User: How does this 74-residue minibinder sit on its target, a sequence from a gammaproteobacterial glutamate-ammonia-ligase adenylyltransferase?

Target: MDRFTRNYSITLGLILIVFLGWALYEDPLVADLNALLEQDSDVAAYPHRFQVLALHDGVATMSSPRSSDFPVYRALGILFPPLANRAQDNPDLMQAQQDLARVQKRAMAIVLESGKAKRVRWELDRDWLSRHGVQVGL

Starting binder: GAEASRAEFQQATDDLFAEYPNNMDDAQRAELIQFAEDSYQAYKAYVAQGPSEEDAERQKKFHLAQFALKTFEV

Folding the sequences together gives this model.
């Protein structure tokens, strides 16, 4: 009983450690790319964290606050609450759109110019949206 | 007028293709070309309504700003 219980507990602890290690693993190249993004003053200062989520076959998947299913003016209303109810042609909203495009392009350029990725593709940052109480349906 | 602005929309497309030529495949390029044409046609239709020069310029800037962001959706 005592020896069996000890061996069983050790085995479960090792399984948990392996599972947590596997679950928490980050590709070193992805970590390097995200470090480059965090070192850039423009990218680091932007309210949405542009980050690399995966790197496969030279394709970096990056997070975006917008997609075809979640338009930029809604994303900007989350990022800059005073803009949430403005007309789409409002000058302050249009400036915020231009700033988003500039910073998102800068983030893409950092990843492509690193030599670690051949292409960038974008995915909607659903975790970020969830943290702001937003659920995106089909 | 509106016809002169077509060149601006075409130049914006060309600039996107030239900046990172290997980041898009042919289908993505075709989608951006179609979006640029659709944006220009929408702007042209707006100008045909006889807006002020200030309103026309604001709408052109709006369409060009939306076009620049489209590249991150394709």
């Amino acid at each position: 009983m005592d020896r069996f219980t000890r061996n069983y507990s050790i085995t479960l602890g090792l399984i948990l450690i392996v599972f947590l290690g596997w679950a928490l693993y980050e590709d070193p190249l992805v970590a390097d790319l995200n470090a480059l993004l965090e070192q850039d003053s423009d990218v680091a200062a932007y309210p949405h964290r542009f980050q690399v989520l995966a790197l496969h076959d030279g394709v970096a998947t990056m997070s975006s606050p917008r997609s075809s299913d979640f338009p930029v003016y809604r994303a900007l209303g989350i990022l800059f609450p005073p803009l949430a109810n403005r007309a789409q042609d409002n000058p302050d909203l249009m400036q915020a759109q231009q700033d988003l495009a500039r910073v998102q392009k800068r983030a893409m350029a950092i990843v492509l110019e690193s030599g670690k990725a051949k292409r960038v593709r974008w995915e909607l940052d659903r975790d970020w949206l969830s943290r702001h109480g937003v659920q995106v349906g089909l | 007028g509106a016809e002169a602005s077509r060149a601006e929309f075409q130049q914006a497309t060309d600039d996107l293709f030239a900046e990172y030529p290997n980041n898009m495949d042919d289908a993505q390029r075709a989608e951006l070309i179609q979006f640029a044409e659709d944006s220009y046609q929408a702007y042209k239709a707006y100008v045909a309504q006889g807006p002020s020069e200030e309103d026309a310029e604001r709408q052109k800037k709006f369409h060009l700003a939306q076009f620049a962001l489209k590249t991150f959706e394709v």

Expert: All structures and binding outcomes here are computed, and none is measured. The binder's third helix supplies most contacts. Its L69 and F72 lie against the target helix around A101, E73 pairs with target R66, and R58, F62 and Q66 reach target D89, Q88 and Q97, respectively.

Elsewhere, binder E19 pairs with target K105, and binder Q28 hydrogen-bonds to target R119. A binder loop lays Y20 on target M108, A109 and L112, while its N23 hydrogen-bonds to the backbone of target V120.

User: Binder E73 touches target S67 as well as forming that salt bridge with R66. What does E73T do?

Expert: The calculation disfavors it, and the starting design remains the parent sequence. No reliable pose emerges, but a short, neutral threonine cannot keep the salt bridge, which is a likely cost.

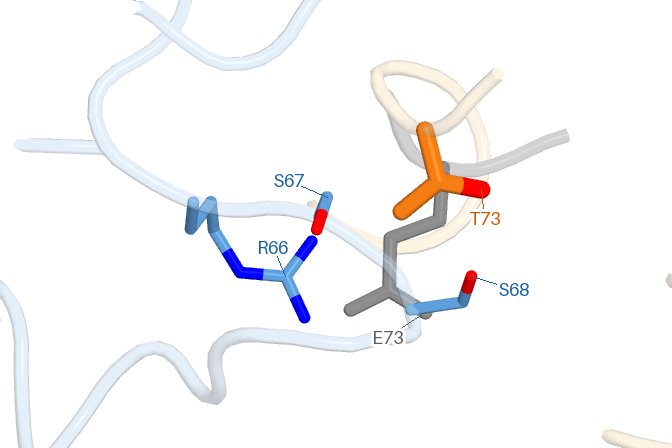
E73T is shown with the old side chain in gray, the new one in orange, and target R66, S67 and S68 in blue. In every panel, a dashed line is a polar contact in that particular model; a bond that most other predictions lack is treated as absent in the text.

User: What about F72A? The binder's ring rests against target A101, Q104, K105, M108 and W122.

Expert: Predicted affinity is lower. The variant cannot be placed with confidence, though a methyl group would presumably leave much of that site empty.

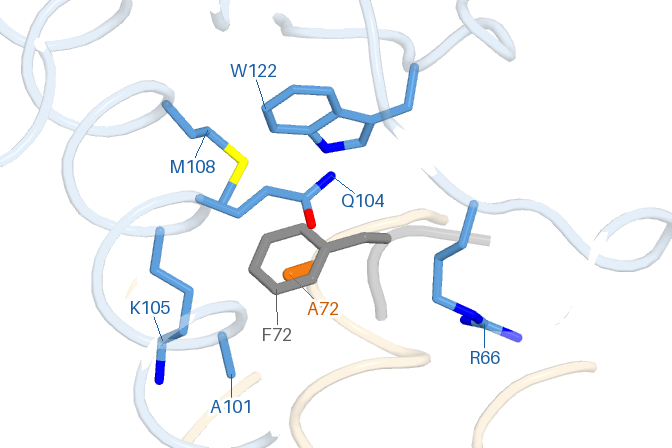
F72A is shown among target A101, Q104, K105, M108 and W122.

User: And E73D, shortening the acid that meets target R66 and S67?

Expert: The modelled interaction gets stronger, so E73D joins the parent sequence. Aspartate keeps both the salt bridge and the S67 contact, and binder R58 gains contact with target M94. A shorter side chain may make the same charge pair while giving up less freedom of movement.

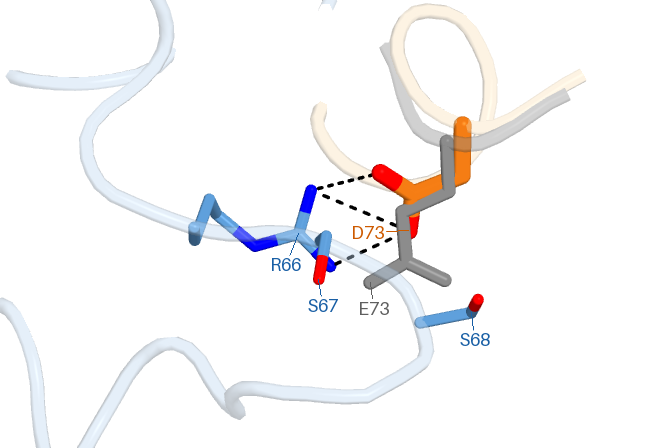
E73D is shown beside target R66, S67 and S68.

User: How does N23W+L69A+F72V fare? Binder N23 bonds to the backbone of target V120, L69 touches target R66, V72, L100 and A101, and F72 lies by target W122.

Expert: Predicted affinity is far lower, with no dependable pose. Shrinking two hydrophobic side chains while crowding the loop could explain it, but their effects cannot be separated.

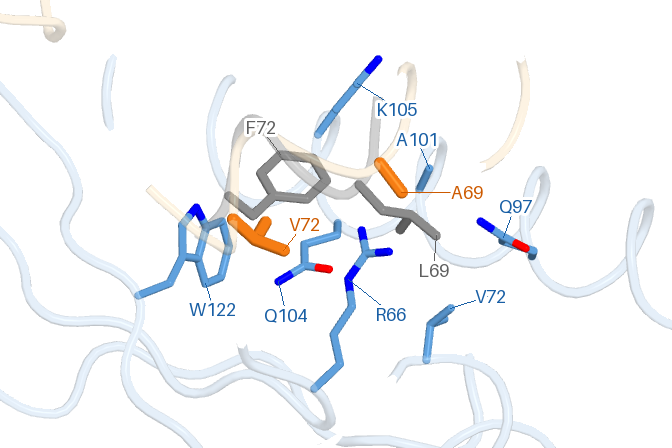
L69A and F72V are shown with target R66, V72, A101 and W122.

User: What if D73A replaces the aspartate that contacts target R66 and S67?

Expert: It is strongly disfavored by the calculation. The binder's placement is uncertain, and losing the charge opposite R66 is the probable cause.

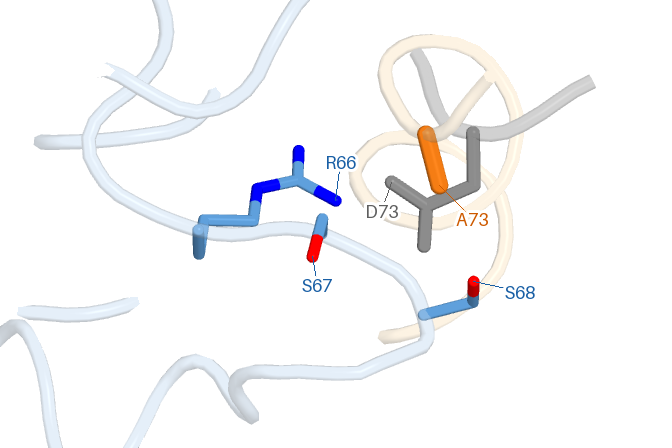
D73A is shown next to target R66, S67 and S68.

User: Binder A65 only grazes target Q98. What happens with A65I?

Expert: This mutation is predicted to stabilize the complex greatly, and the parent sequence now carries A65I+E73D. Isoleucine reaches target M94, Q97 and Q98, and binder K61 also settles against M94. The larger side chain probably fills space that alanine leaves between the helices.

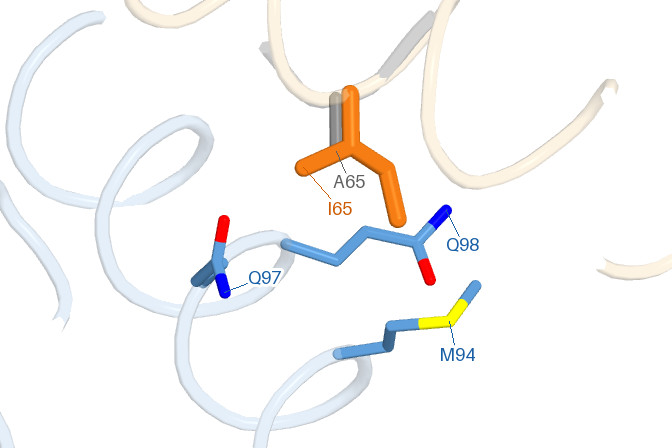
A65I is shown facing target M94, Q97 and Q98.

User: Binder Y20 covers target M108, A109 and L112 and hydrogen-bonds to target E113. What does Y20F change?

Expert: Predicted affinity is about the same, so the parent sequence stays. Phenylalanine loses target E113 but keeps the hydrophobic patch and adds target K105, suggesting that the ring matters more than the hydroxyl.

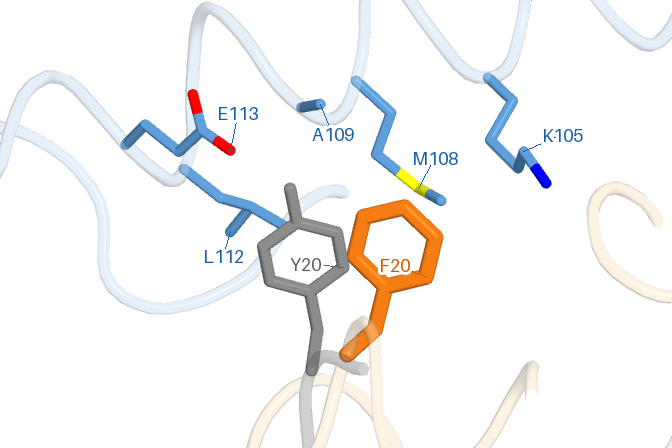
Y20F is shown with target K105, M108, A109, L112 and E113.

User: And N23I, where the asparagine touches target L112 and bonds to the backbone of target V120?

Expert: The modelled interaction gets weaker. Isoleucine lies against target M108 and L112, but cannot make the V120 hydrogen bond, and binder Y20 loses its bond to target E113. The added packing apparently does not repay the lost polar contacts.

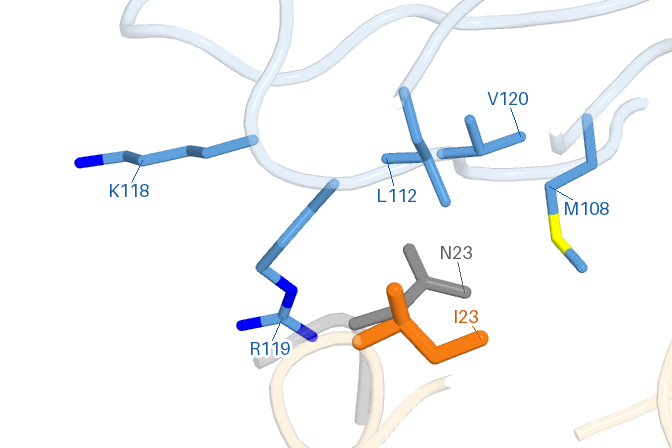
N23I is shown near target M108, L112, R119 and V120.

User: Binder L69 nestles among target R66, V72, Q97, L100 and A101. How does L69N compare?

Expert: The calculation has no real preference, and leucine stays. Asparagine touches less of the target but hydrogen-bonds to its R66 and to the backbone of its Q97, which may offset the lost hydrophobic contact.

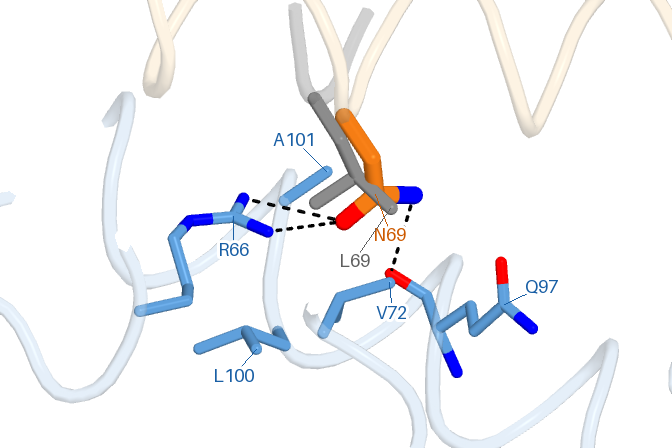
L69N is shown among target R66, V72, Q97, L100 and A101.

User: What about D25L+R58N+F72Y? Binder D25 hardly reaches target R119, R58 pairs with target D89 and touches M94, and F72 meets target A101, Q104, K105 and W122.

Expert: Together they are predicted to destabilize the complex. The leucine rests on target R119 and the tyrosine bonds to the backbone of target K105, while the asparagine keeps M94 but loses the D89 salt bridge. That loss or the added hydroxyl could be responsible.

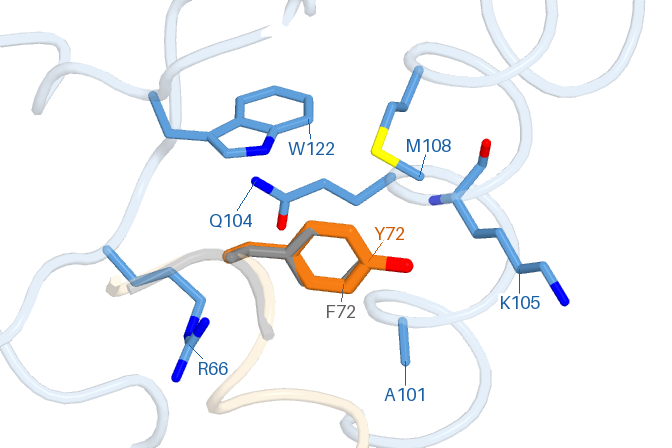
F72Y is shown with target Q104, K105, M108 and W122.

User: How does F9L+Y20F+N23Q do? Binder F9 has no consistent target contact, Y20 spans target M108 to E113, and N23 meets target L112 and V120.

Expert: The modelled interaction is essentially unchanged, and none of these is kept. The leucine makes no steady contact either, phenylalanine again trades target E113 for K105, and glutamine touches target M108 while preserving the V120 hydrogen bond. These conservative swaps seem to do much the same job.

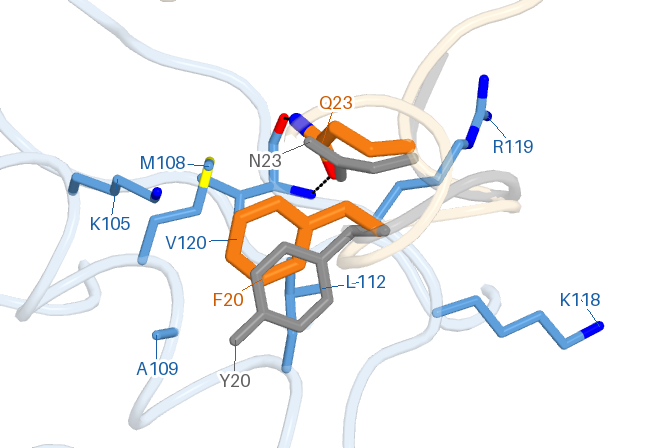
Y20F and N23Q are shown with target K105, M108, L112 and V120.

User: And N23I+F62Y+I65T? Binder N23 bonds to target V120, F62 touches target Q88 and M94, and I65 covers target M94, Q97 and Q98.

Expert: The modelled interaction gets much weaker. Tyrosine gains a hydrogen bond to Q88, but neither it nor threonine holds M94, and the V120 bond gives way to a backbone bond with target R119. N23I is disfavored alone, and uncovering M94 plausibly adds to the cost.

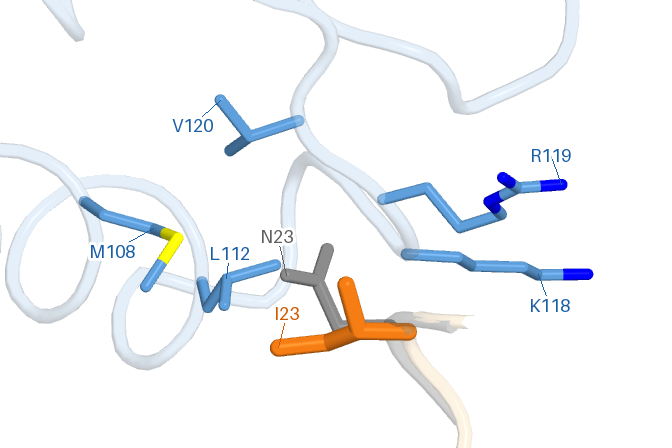
N23I is shown beside target M108, L112, R119 and V120.

User: What does D73L do, given the aspartate's contacts with target R66 and S67?

Expert: It lowers predicted affinity. Leucine still touches S67 but forms no salt bridge, so hydrophobic bulk seems a poor substitute for charge here.

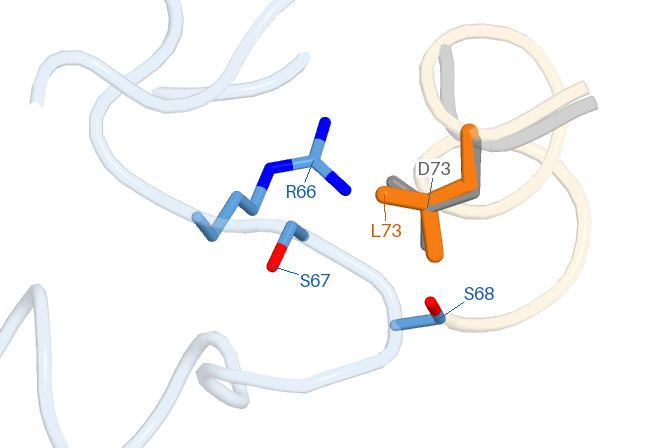
D73L is shown with target R66, S67 and S68.

User: What about F72Y alone, in the site lined by target A101, Q104, K105 and W122?

Expert: This variant is disfavored by the calculation. The ring trades target A101 for M108. Binder D73 and V74 bond to the backbone of target S68, and the salt bridge to target R66 disappears. Accommodating the hydroxyl may disturb the end of the binder.

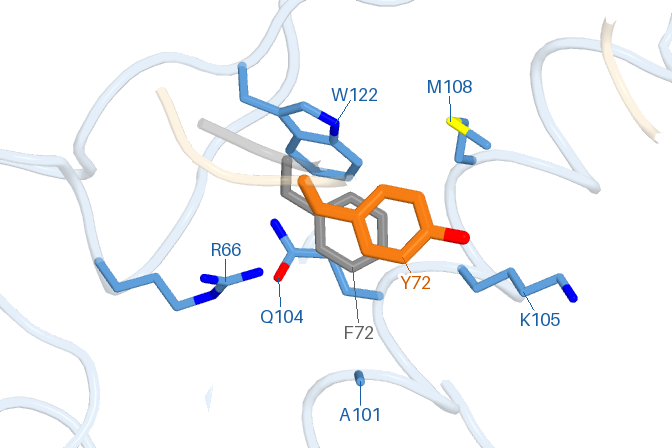
F72Y is shown among target R66, A101, K105, M108 and W122.

User: And L69Q, replacing the leucine against target R66, V72, Q97, L100 and A101?

Expert: Predicted affinity hardly moves, so the parent sequence stands. Glutamine loses L100 and A101 but hydrogen-bonds to R66 and the Q97 backbone. As with asparagine, polar bonds appear to compensate.

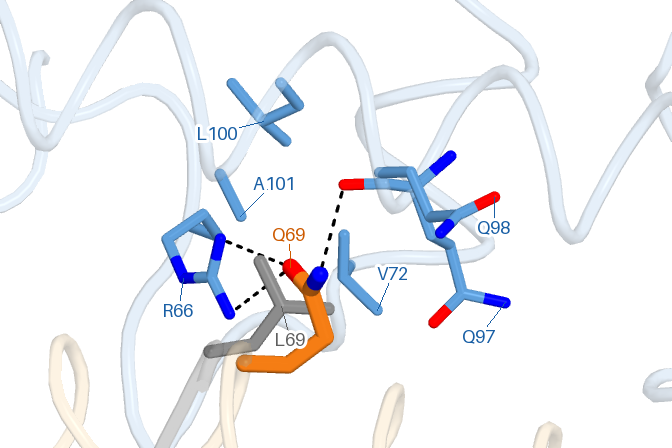
L69Q is shown with target R66, V72, Q97, L100 and A101.

User: How does K61V+L69D+D73Q fare? Binder K61 touches target M94, L69 sits between target R66 and A101, and D73 pairs with that same arginine.

Expert: It comes out about level in the calculation and is not carried forward. Valine keeps M94, glutamine touches target S67, and the salt bridge to R66 now comes from binder D69. This suggests that the negative charge can be supplied from another position.

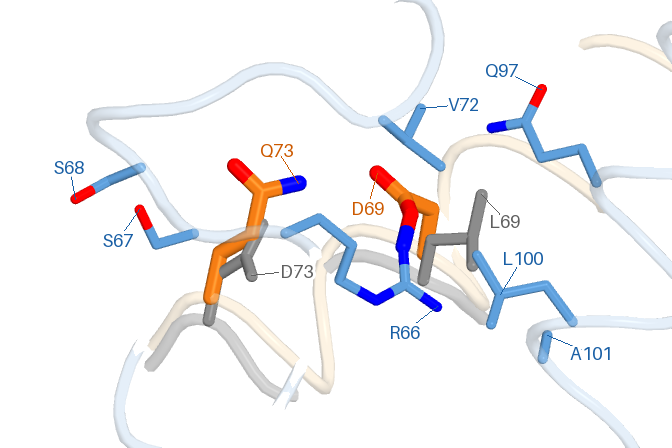
L69D and D73Q are shown around target R66, S67 and V72.

User: What about F9L+A68E+D73A? Binder F9 has no steady contact, A68 just brushes target A101, and D73 meets target R66 and S67.

Expert: The combination is predicted to destabilize the complex severely. Contacts at binder positions 9 and 68 change little, while the new alanine scarcely reaches R66. The missing salt bridge is the likeliest cause, since D73A alone is strongly disfavored in an earlier parent sequence.

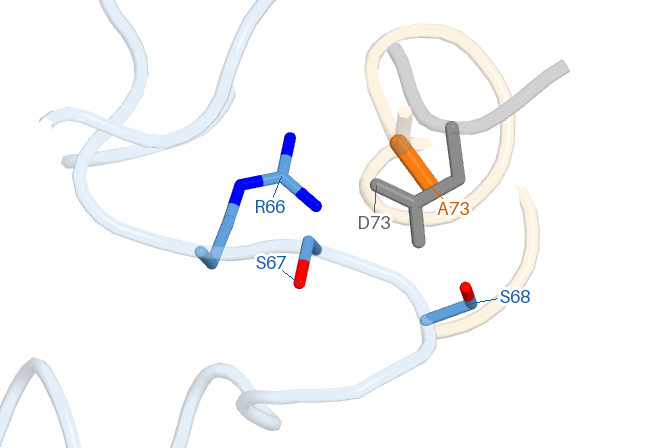
D73A is shown near target R66, S67 and S68.

User: And Y20F+N23Q+M24Y? Binder Y20 spans target M108 to E113, N23 meets target L112 and V120, and M24 skims target R119.

Expert: Predicted affinity is higher, and all three enter the parent sequence. Phenylalanine covers target K105, M108, A109 and L112. Glutamine lies against target M108, R119 and V120, keeping the backbone hydrogen bond, while tyrosine only grazes M108.

Because Y20F+N23Q is neutral alongside F9L, M24Y may help by shaping the loop. No variant isolates it, however, and its own contacts do not explain the gain.

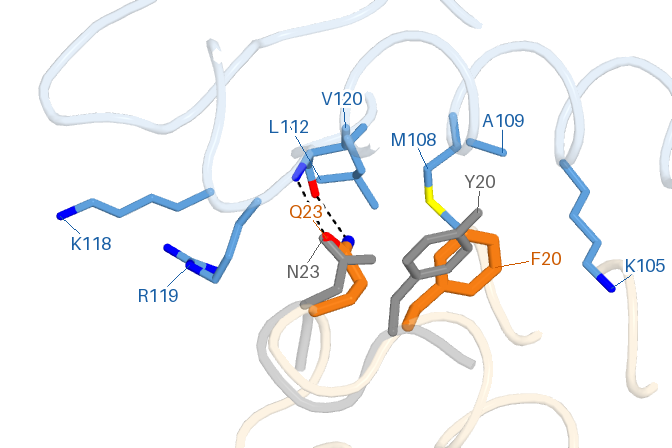
Y20F and N23Q are shown with target M108, L112, R119 and V120.

User: Which design ranks highest overall?

Expert: The variant carrying Y20F+N23Q+M24Y+A65I+E73D does. Its predicted affinity is far higher than the starting design's, and its interface is modelled with confidence.

Final binder: GAEASRAEFQQATDDLFAEFPNQYDDAQRAELIQFAEDSYQAYKAYVAQGPSEEDAERQKKFHLIQFALKTFDV

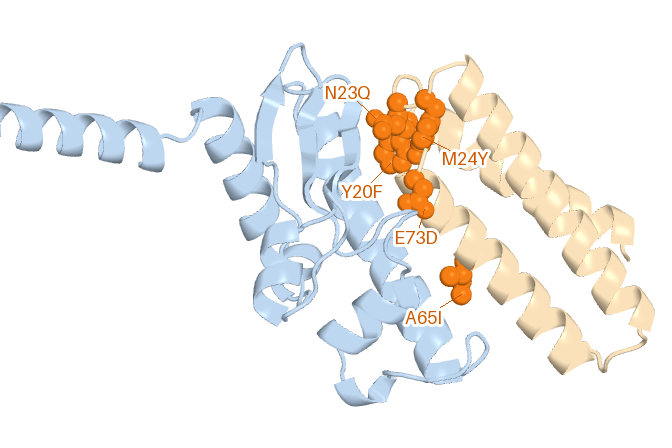
The whole complex is shown with the target in pale blue, the binder in pale orange, and side chains that differ from the start as orange spheres.

User: What does this target want from a binder?

Expert: The predictions favor three features on the binder's third helix: isoleucine at 65 against target M94, Q97 and Q98, phenylalanine at 72 beside target K105 and W122, and an acid opposite target R66, with aspartate preferred to glutamate at 73. Binder position 69 is more tolerant, accepting leucine or a polar side chain that bonds to R66.

In the binder loop, they favor keeping an aromatic ring at 20 over target M108, A109 and L112, and an amide at 23 that reaches the backbone of target V120, with F20, Q23 and Y24 the top-ranked combination. They argue against shrinking F72 or giving it a hydroxyl, putting isoleucine at 23, leaving position 65 small, and removing the acid at 73 without giving target R66 another partner.